Client: What surface does my nanobody cover on its target, the ribonuclease P protein component of a Bacteroidales bacterium?

The target sequence is MDFGFPKHEKVCFKKDIDALLESGDVVFRYPLRVLYRNNTGSECHRALFTVPKKSFKRAVVRNLLKRRMREAYRHLKHLLGGEPFCDLMFIYVAKEIKDYGSIFSKMGEILVKIAGSGTKGNDLPAADAAEVL

The starting nanobody is QVQLQESGGGLVQPGGSLRLSCAASGLISKKYLMSWYRQAPGKERELVATTGYSGSSRQYADSVKGRFTISRDNAKNTVSLQMNSLKPEDTAVYYCNLLVVDGGDADEYWGQGTQVTVSS

Computed backbone of the complex, before any changes:
Amino acid sequence: MDFGFPKHEKVCFKKDIDALLESGDVVFRYPLRVLYRNNTGSECHRALFTVPKKSFKRAVVRNLLKRRMREAYRHLKHLLGGEPFCDLMFIYVAKEIKDYGSIFSKMGEILVKIAGSGTKGNDLPAADAAEVL
Amino acid sequence: QVQLQESGGGLVQPGGSLRLSCAASGLISKKYLMSWYRQAPGKERELVATTGYSGSSRQYADSVKGRFTISRDNAKNTVSLQMNSLKPEDTAVYYCNLLVVDGGDADEYWGQGTQVTVSS
């Protein structure tokens, strides 16, 4: 399995982030909230990782938590499979510093859930989309 | 800077309805996600409903599907939660949450909460 996280697998353009905010589906497994969009037209899954400044004032702590999320994603992203390729925004929502094992476990649950909805988040009736929560 | 003000909580009988409202004030120049969470005594805070910035994407916890409806008015920077067919299990403090995203950064804001009590 490829455990890399190269630049082309990163969400970095404002319009792609805006699209996540406008029409992204949400999966929530404390301490993680994930916005995602399927059928992006990209040639791979893409991710970005965020830690709110209001929750953690020190950059070293935010970078630690971002690294933990990125490392978990690198090892678990294969659970998304192939097409449809999606964009994902991972948001750390806890007020305390969770260990890697907790983040890894919840990341796995989230990615399995997203993969299970991959035939259709945005094209399906609202009832089918509502099961993503 | 950003302030969230919840309103609309109260005491209601089982089967009744309430409408919660949350207004955002402060400098909001960027797109944002608005959500409702709740926390019952002795339990963890849980996501109840969320809506994307356009209001077209809406998601609900399984326990409230078909009974609760989230809506937003971006001109007024408000989000509402219509709660119908209320049950004692819906008793909780309800919190408005706003997630502001700018580039790769996010800031999260919480209201102070509004109590909803469902009892006969």

Consultant: It lies across a largely hydrophobic sheet bearing the target's Arg33, between a helix carrying Leu21 and Glu22 and a lysine-rich loop following Pro52. Numbering is sequential along each chain, without antibody conventions. All structures and outcomes here are computed predictions, untested by experiment. Each mutant is compared with the parent sequence, meaning the best design so far.

Client: What about Lys31Arg+Asp107Arg+Glu108Asp? The binder's Lys31 touches the target's Asp18, Asp107 grazes the lysine-rich loop, and Glu108 pairs with Arg33 and rests on Pro52.

Consultant: Predicted affinity barely moves, so the parent stays. The pose shifts, and Arg31 forms a salt bridge with Asp18 but approaches the target's positive Lys14. Asp108 keeps the old contacts, while Arg107 finds no steady partner. Gains and losses may cancel.

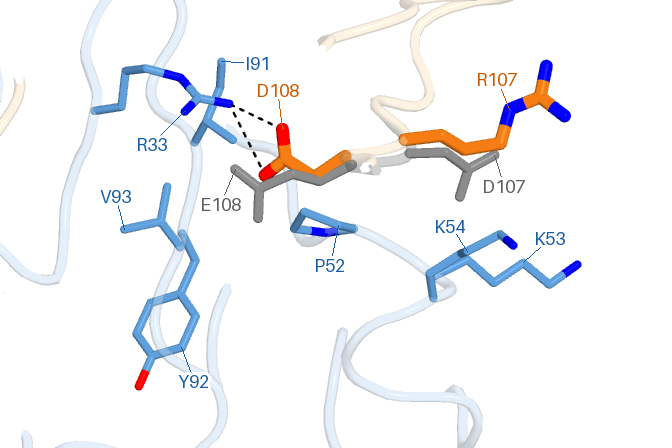
Glu108Asp and Asp107Arg near the target's Arg33, Pro52 and Lys53, with old side chains gray, new ones orange and target residues blue. Throughout, dashed lines are the polar contacts of just the one model drawn; some don't hold up in repeat predictions, and the text doesn't count them.

Client: And Ala106Ser? This CDR3 alanine only brushes the target from Thr50 to Lys53.

Consultant: It is computed to be favorable and becomes the parent. Ser106 hydrogen-bonds to the target's Thr50 and pairs backbones with Lys53, while the binder's Gly104 gains a backbone bond to Thr50. A small hydroxyl side chain seems to anchor the loop.

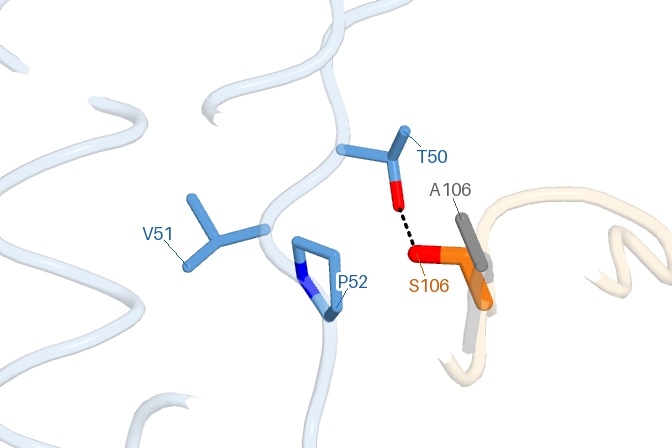
Ala106Ser beside the target's Thr50, Val51 and Pro52.

Client: How about Ser54Arg+Gly104Ser+Ser106Thr? Ser54 in CDR2 grazes the target's Glu22, and the other two bond to its Thr50.

Consultant: That is expected to hurt. Arg54 rests on Glu22 and Ser104 on the target's Leu48, but both bonds to Thr50 disappear. Their loss may be the cost, though three simultaneous mutations obscure the cause.

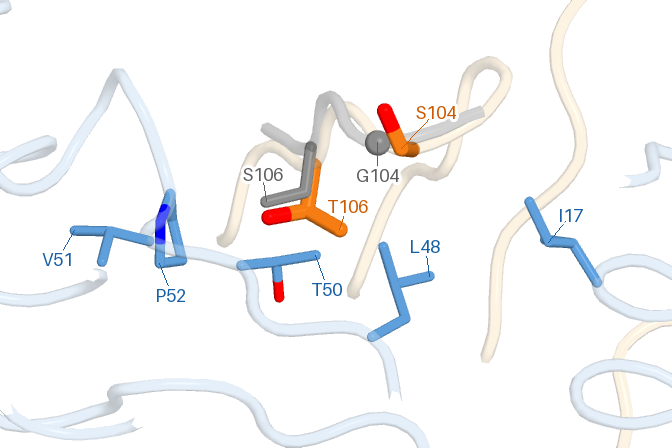
Ser106Thr and Gly104Ser near the target's Leu48, Thr50 and Pro52.

Client: Gly103 skims the target's Ile17 and Leu48. What does Gly103His do?

Consultant: It leaves predicted affinity about level and is not kept. The histidine makes no lasting contact, so it probably points into solvent.

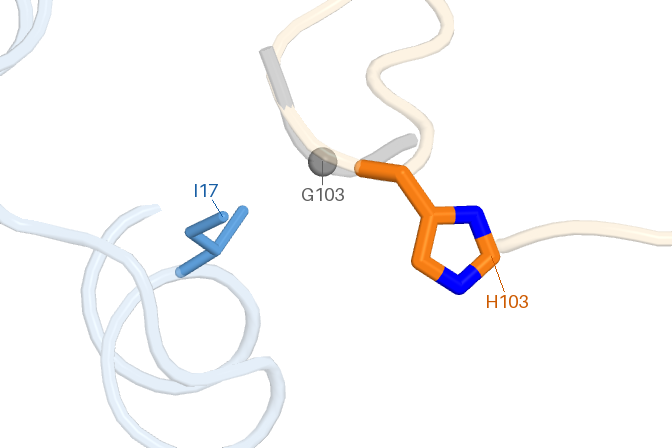
Gly103His near the target's Ile17.

Client: What of Leu99Ile, where the leucine sits against the target's Ile91?

Consultant: The computed effect is neutral, and Leu99 stays. Isoleucine only grazes Ile91 and Arg33, suggesting that slightly looser hydrophobic packing is tolerated here.

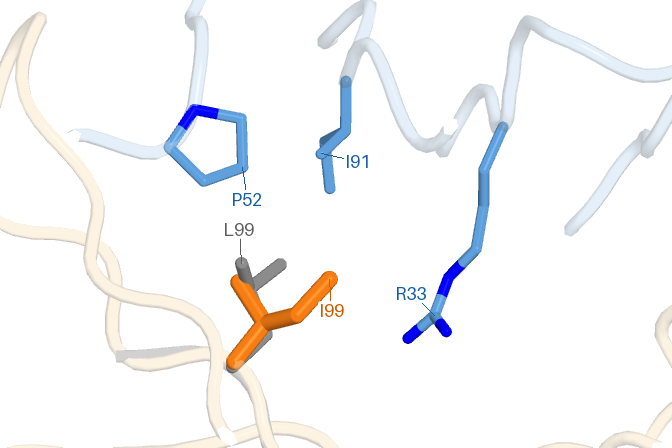
Leu99Ile beside the target's Arg33, Pro52 and Ile91.

Client: And Asp107Glu? The aspartate is in faint contact with the target's Pro52, Lys53 and Lys54.

Consultant: It is expected neither to help nor to hurt, so the parent stands. Despite its longer reach, glutamate finds no steady partner. Nearby opposite charges do not guarantee a salt bridge.

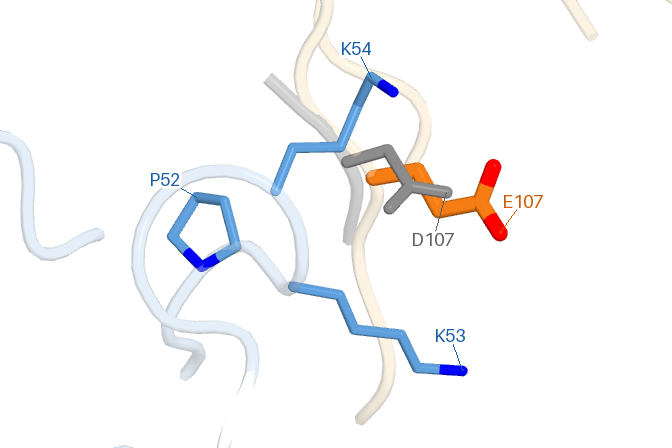
Asp107Glu near the target's Pro52, Lys53 and Lys54.

Client: Tyr53 pairs its backbone with the target's Leu21. How does Tyr53Asp fare?

Consultant: About the same in predicted affinity, so Tyr53 remains. The backbone bond survives without the ring. Asp53 approaches the target's negative Glu22, a cost perhaps offset by a new salt bridge from the binder's Asp105 to the target's Lys53.

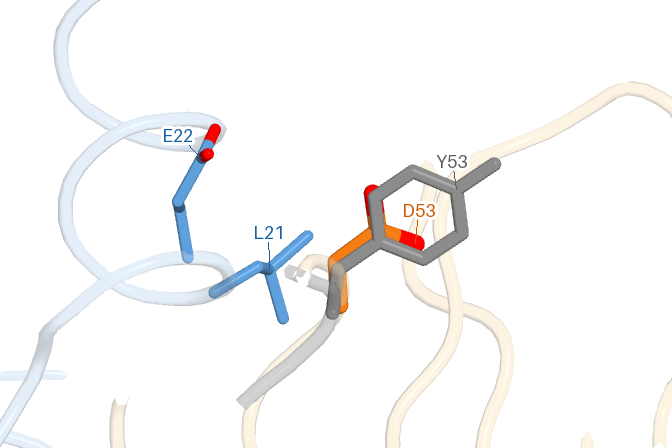
Tyr53Asp beside the target's Leu21 and Glu22.

Client: Consider Gln59Leu+Ser106Asn+Glu108Lys. Gln59 bonds to the backbone of the target's Gly24 and Val26, Ser106 holds Thr50 and Lys53, and Glu108 touches Pro52.

Consultant: Predicted affinity falls, and the pose shifts. Asn106 bonds extensively and Lys108 pairs with the target's Glu131. Leu59 still touches Val26, but its side chain cannot hydrogen-bond, and the binder's Ser35 loses its bond to Arg33. Those losses may outweigh the gains.

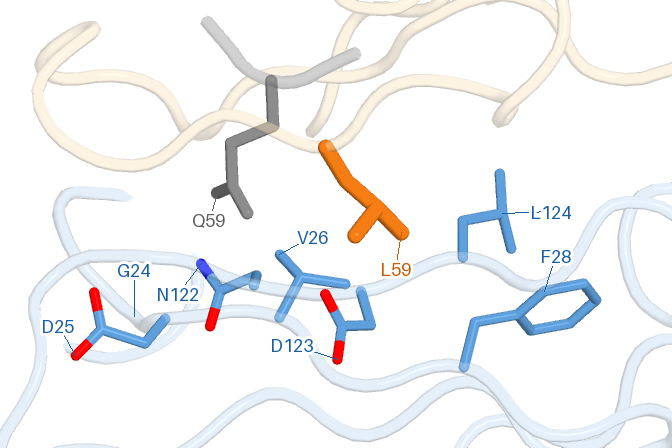
Gln59Leu near the target's Gly24, Val26 and Leu124.

Client: What about Ser54Asp+Asp105Gln+Glu108Asp? Ser54 lightly touches the target's Glu22, Asp105 skims Thr50, and Glu108 lies on Pro52.

Consultant: The set is expected to help, and all three enter the parent. Asp108 keeps Pro52 and adds a hydrogen bond to the target's Ser55, perhaps because the shorter acid fits better. Gln105 makes only faint contacts, and Asp54 rests against Glu22 despite their like charges. No single mutation can take the credit, especially as Glu108Asp was also in an earlier neutral set.

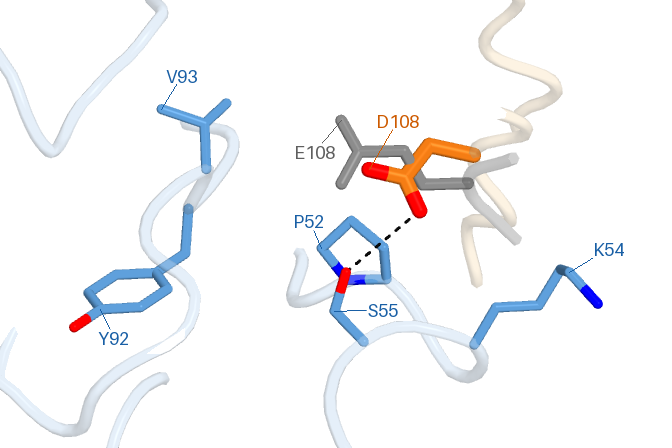
Glu108Asp beside the target's Pro52, Lys54 and Ser55.

Client: Val101 nestles among the target's Ile17, Leu21 and Met89. What happens with Val101Trp?

Consultant: It is computed to be unfavorable. Tryptophan keeps Ile17 but trades Leu21 and Met89 for Leu48 and Thr50. The pose shifts, and the binder's Gly104 and Asp108 lose their bonds to Thr50 and Ser55. The ring is probably too bulky.

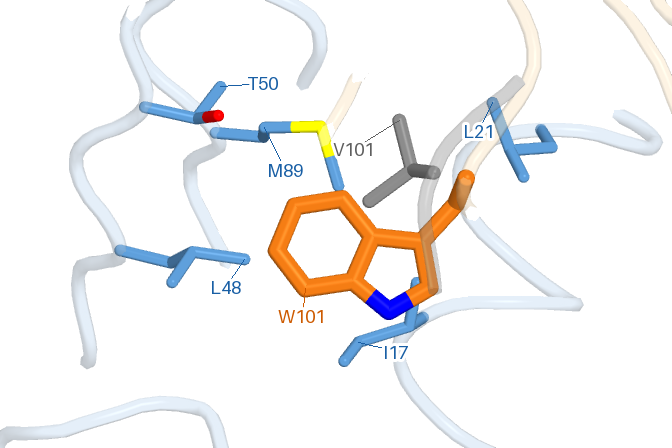
Val101Trp among the target's Ile17, Leu21, Leu48 and Met89.

Client: And Ser106Thr alone? The serine bonds to the target's Thr50 and Lys53.

Consultant: Predicted affinity falls. Threonine still touches Thr50, but those hydrogen bonds vanish and the pose shifts. Its extra methyl likely keeps the hydroxyl from settling into place, which may also have affected the earlier mutant containing it.

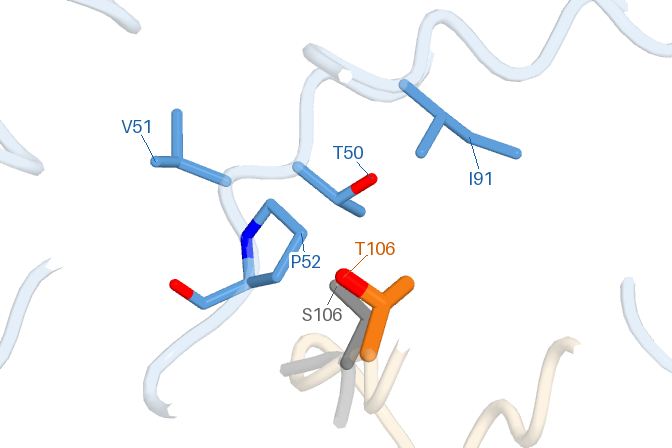
Ser106Thr near the target's Thr50, Val51 and Pro52.

Client: Asp54 lies against the target's Glu22, acid beside acid. How does Asp54His do?

Consultant: It is expected to hurt. His54 removes the like-charge pairing and bonds to Glu22 through its backbone, yet elsewhere the binder's Ser35 lets go of Arg33 and Glu44 loses its salt bridge to the target's Lys98. The local contacts don't explain this outcome.

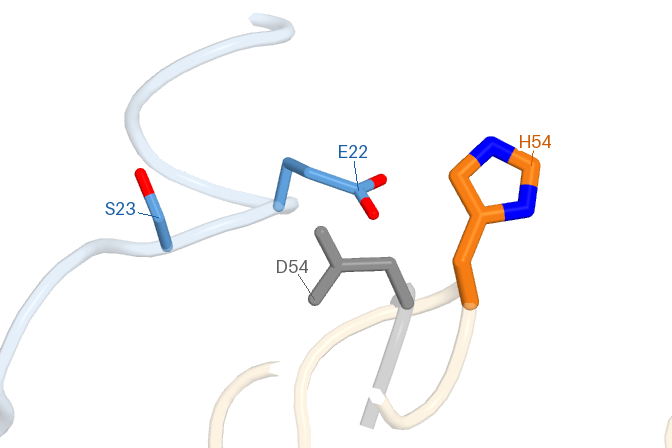
Asp54His beside the target's Glu22 and Ser23.

Client: What of Thr50Leu+Asp54Glu+Ser57Ile? The binder's own Thr50 bonds to the target's Arg33, Asp54 touches Glu22, and Ser57 bonds to the Gly24 backbone.

Consultant: Together they are computed to be unfavorable. Leu50 and Ile57 keep contact with the target's Val26 and Ser23, but both hydrogen bonds go, plausibly because the hydroxyls are gone. Glu54 remains near Glu22 without packing against it.

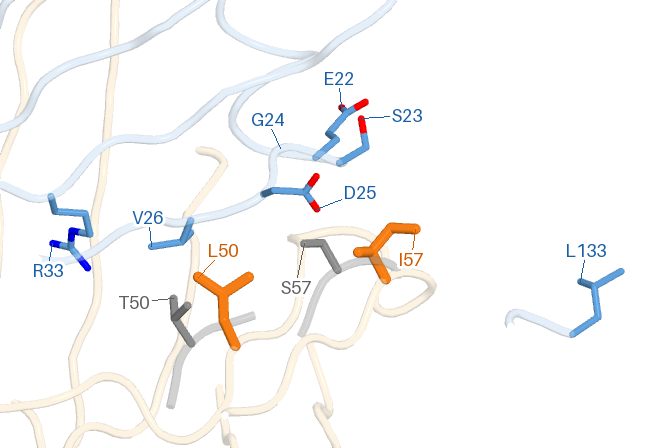
Ser57Ile and Thr50Leu near the target's Ser23, Gly24, Val26 and Arg33.

Client: How about Lys31Thr+Gly52Lys+Arg58Leu? Lys31 forms a salt bridge with the target's Glu22, Gly52 grazes Leu21 and Glu22, and Arg58 has no steady partner.

Consultant: Predicted affinity drops. Thr31 touches Leu21 but gives up the salt bridge, and Leu58 engages nothing. Lys52 bonds to the target's Gly24 backbone, while the binder's Tyr53 loses its pairing with Leu21. Lost charge pairing or crowding of CDR2 could be responsible.

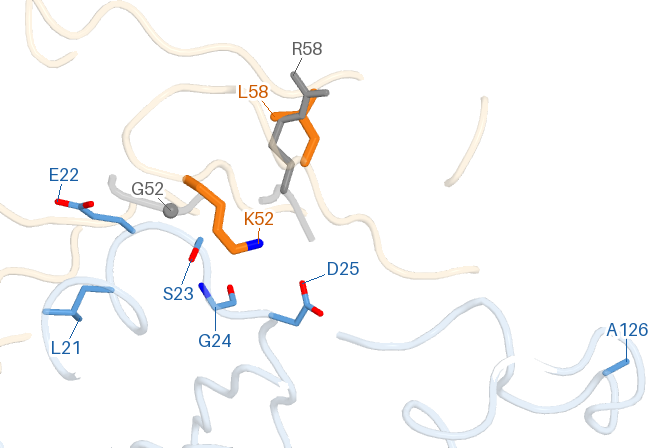
Gly52Lys and Arg58Leu near the target's Leu21, Glu22 and Gly24.

Client: Asp107 now rests on the target's Lys54. What does Asp107Tyr do?

Consultant: Predicted affinity rises, and the tyrosine joins the parent. It lies against the target's Lys53, while the binder's Gln105 gains a bond to the Val51 backbone and Leu99 reaches Pro52. An aromatic ring can cover a lysine's hydrocarbon stem, which may explain why it does more here than glutamate did.

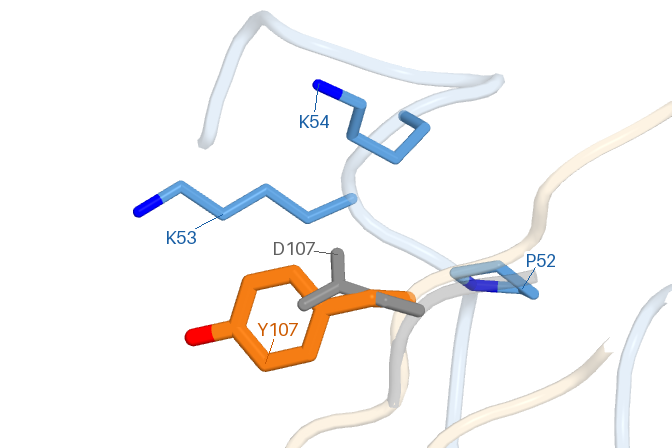
Asp107Tyr beside the target's Pro52, Lys53 and Lys54.

Client: And Tyr53Thr+Leu99Tyr+Ser106Ile? Tyr53 pairs with the target's Leu21, Leu99 touches Pro52 and Ile91, and Ser106 bonds to Thr50 and Lys53.

Consultant: This is expected to hurt severely. No reliable binding arrangement emerges, so there are no new contacts to interpret. Losing the hydroxyl at 106 and adding bulk at 99 are plausible causes.

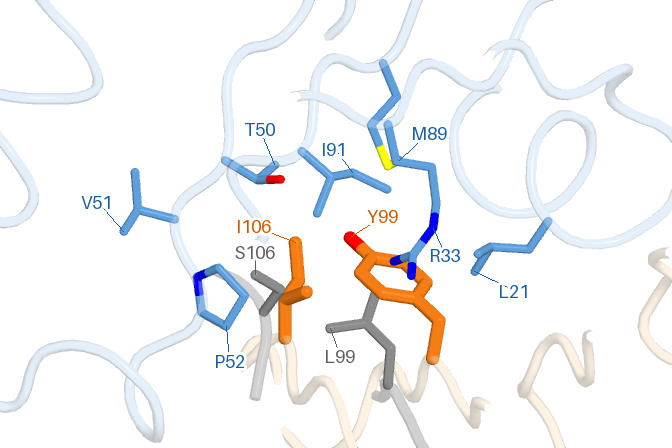
Leu99Tyr and Ser106Ile with the target's Thr50, Pro52 and Ile91.

Client: What about Tyr53Thr by itself, at that backbone link to the target's Leu21?

Consultant: It is computed to be unfavorable, though less so than the triple. Thr53 keeps the link, adds another bond to Leu21 and touches Glu22. However, the binder's Leu33 loses Leu21 and Gln59 loses Gly24. Since aspartate was tolerated in an earlier parent, threonine's branching may matter more than the missing ring.

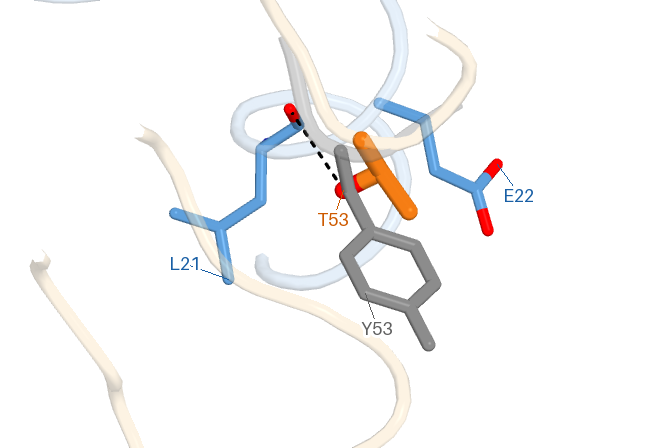
Tyr53Thr beside the target's Leu21 and Glu22.

Client: How does Leu33Val+Val101Tyr+Ser106Ile fare? Leu33 and Val101 touch the target's Leu21, Val101 also meets Met89, and Ser106 bonds to Thr50 and Lys53.

Consultant: Predicted affinity falls sharply. Val33 keeps Leu21, and Tyr101 spreads onto the target's Ile17, Leu48 and Thr50. Ile106 retains the backbone pairing with Lys53 but loses the bonds to Thr50. Bulk at 101 and branching at 106 were each unfavorable alone, so both may contribute.

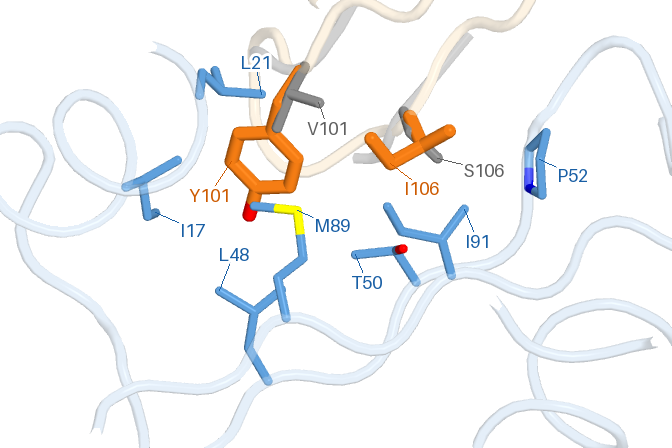
Ser106Ile and Val101Tyr near the target's Leu21, Leu48, Thr50 and Met89.

Client: Which design is best overall?

Consultant: The one carrying Ser54Asp+Asp105Gln+Ala106Ser+Asp107Tyr+Glu108Asp. Its predicted affinity is far above that of the start, and its interface is modelled with confidence.

Its sequence is QVQLQESGGGLVQPGGSLRLSCAASGLISKKYLMSWYRQAPGKERELVATTGYDGSSRQYADSVKGRFTISRDNAKNTVSLQMNSLKPEDTAVYYCNLLVVDGGQSYDYWGQGTQVTVSS

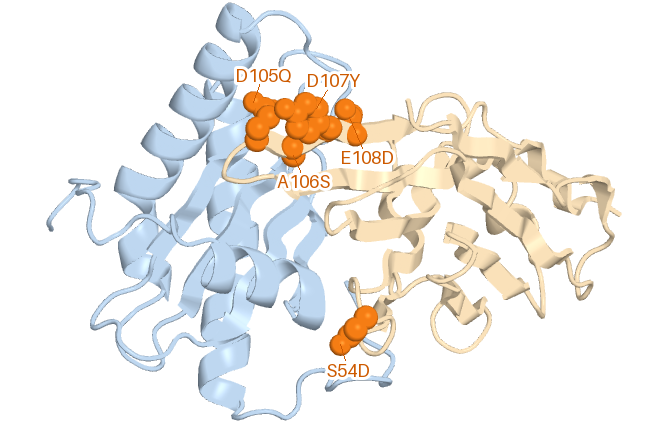
The final complex, with the target pale blue, the binder pale orange and side chains that differ from the start as orange spheres.

Client: So what does this target want from a binder?

Consultant: The predictions favor a CDR3 fitted closely along the target from Thr50 to Ser55. That means a small, unbranched hydroxyl at binder position 106 and an aromatic ring at 107 against Lys53. Gly104, Gln105 and Asp108 add hydrogen bonds, though their individual worth is less certain. Modest aliphatic side chains at 99 and 101 suit the hydrophobic patch around the target's Leu21, Met89 and Ile91.

Elsewhere, the predictions favor keeping the binder's Ser35, Tyr37 and Thr50 bonded to the target's Arg33, Lys31 paired with Glu22, and Gln59 bonded to the Gly24 and Val26 backbone, although the evidence for these is indirect. They argue against branching at 106, large rings at 101, threonine at 53, histidine at 54, and replacing hydrogen-bonding side chains with purely hydrophobic ones.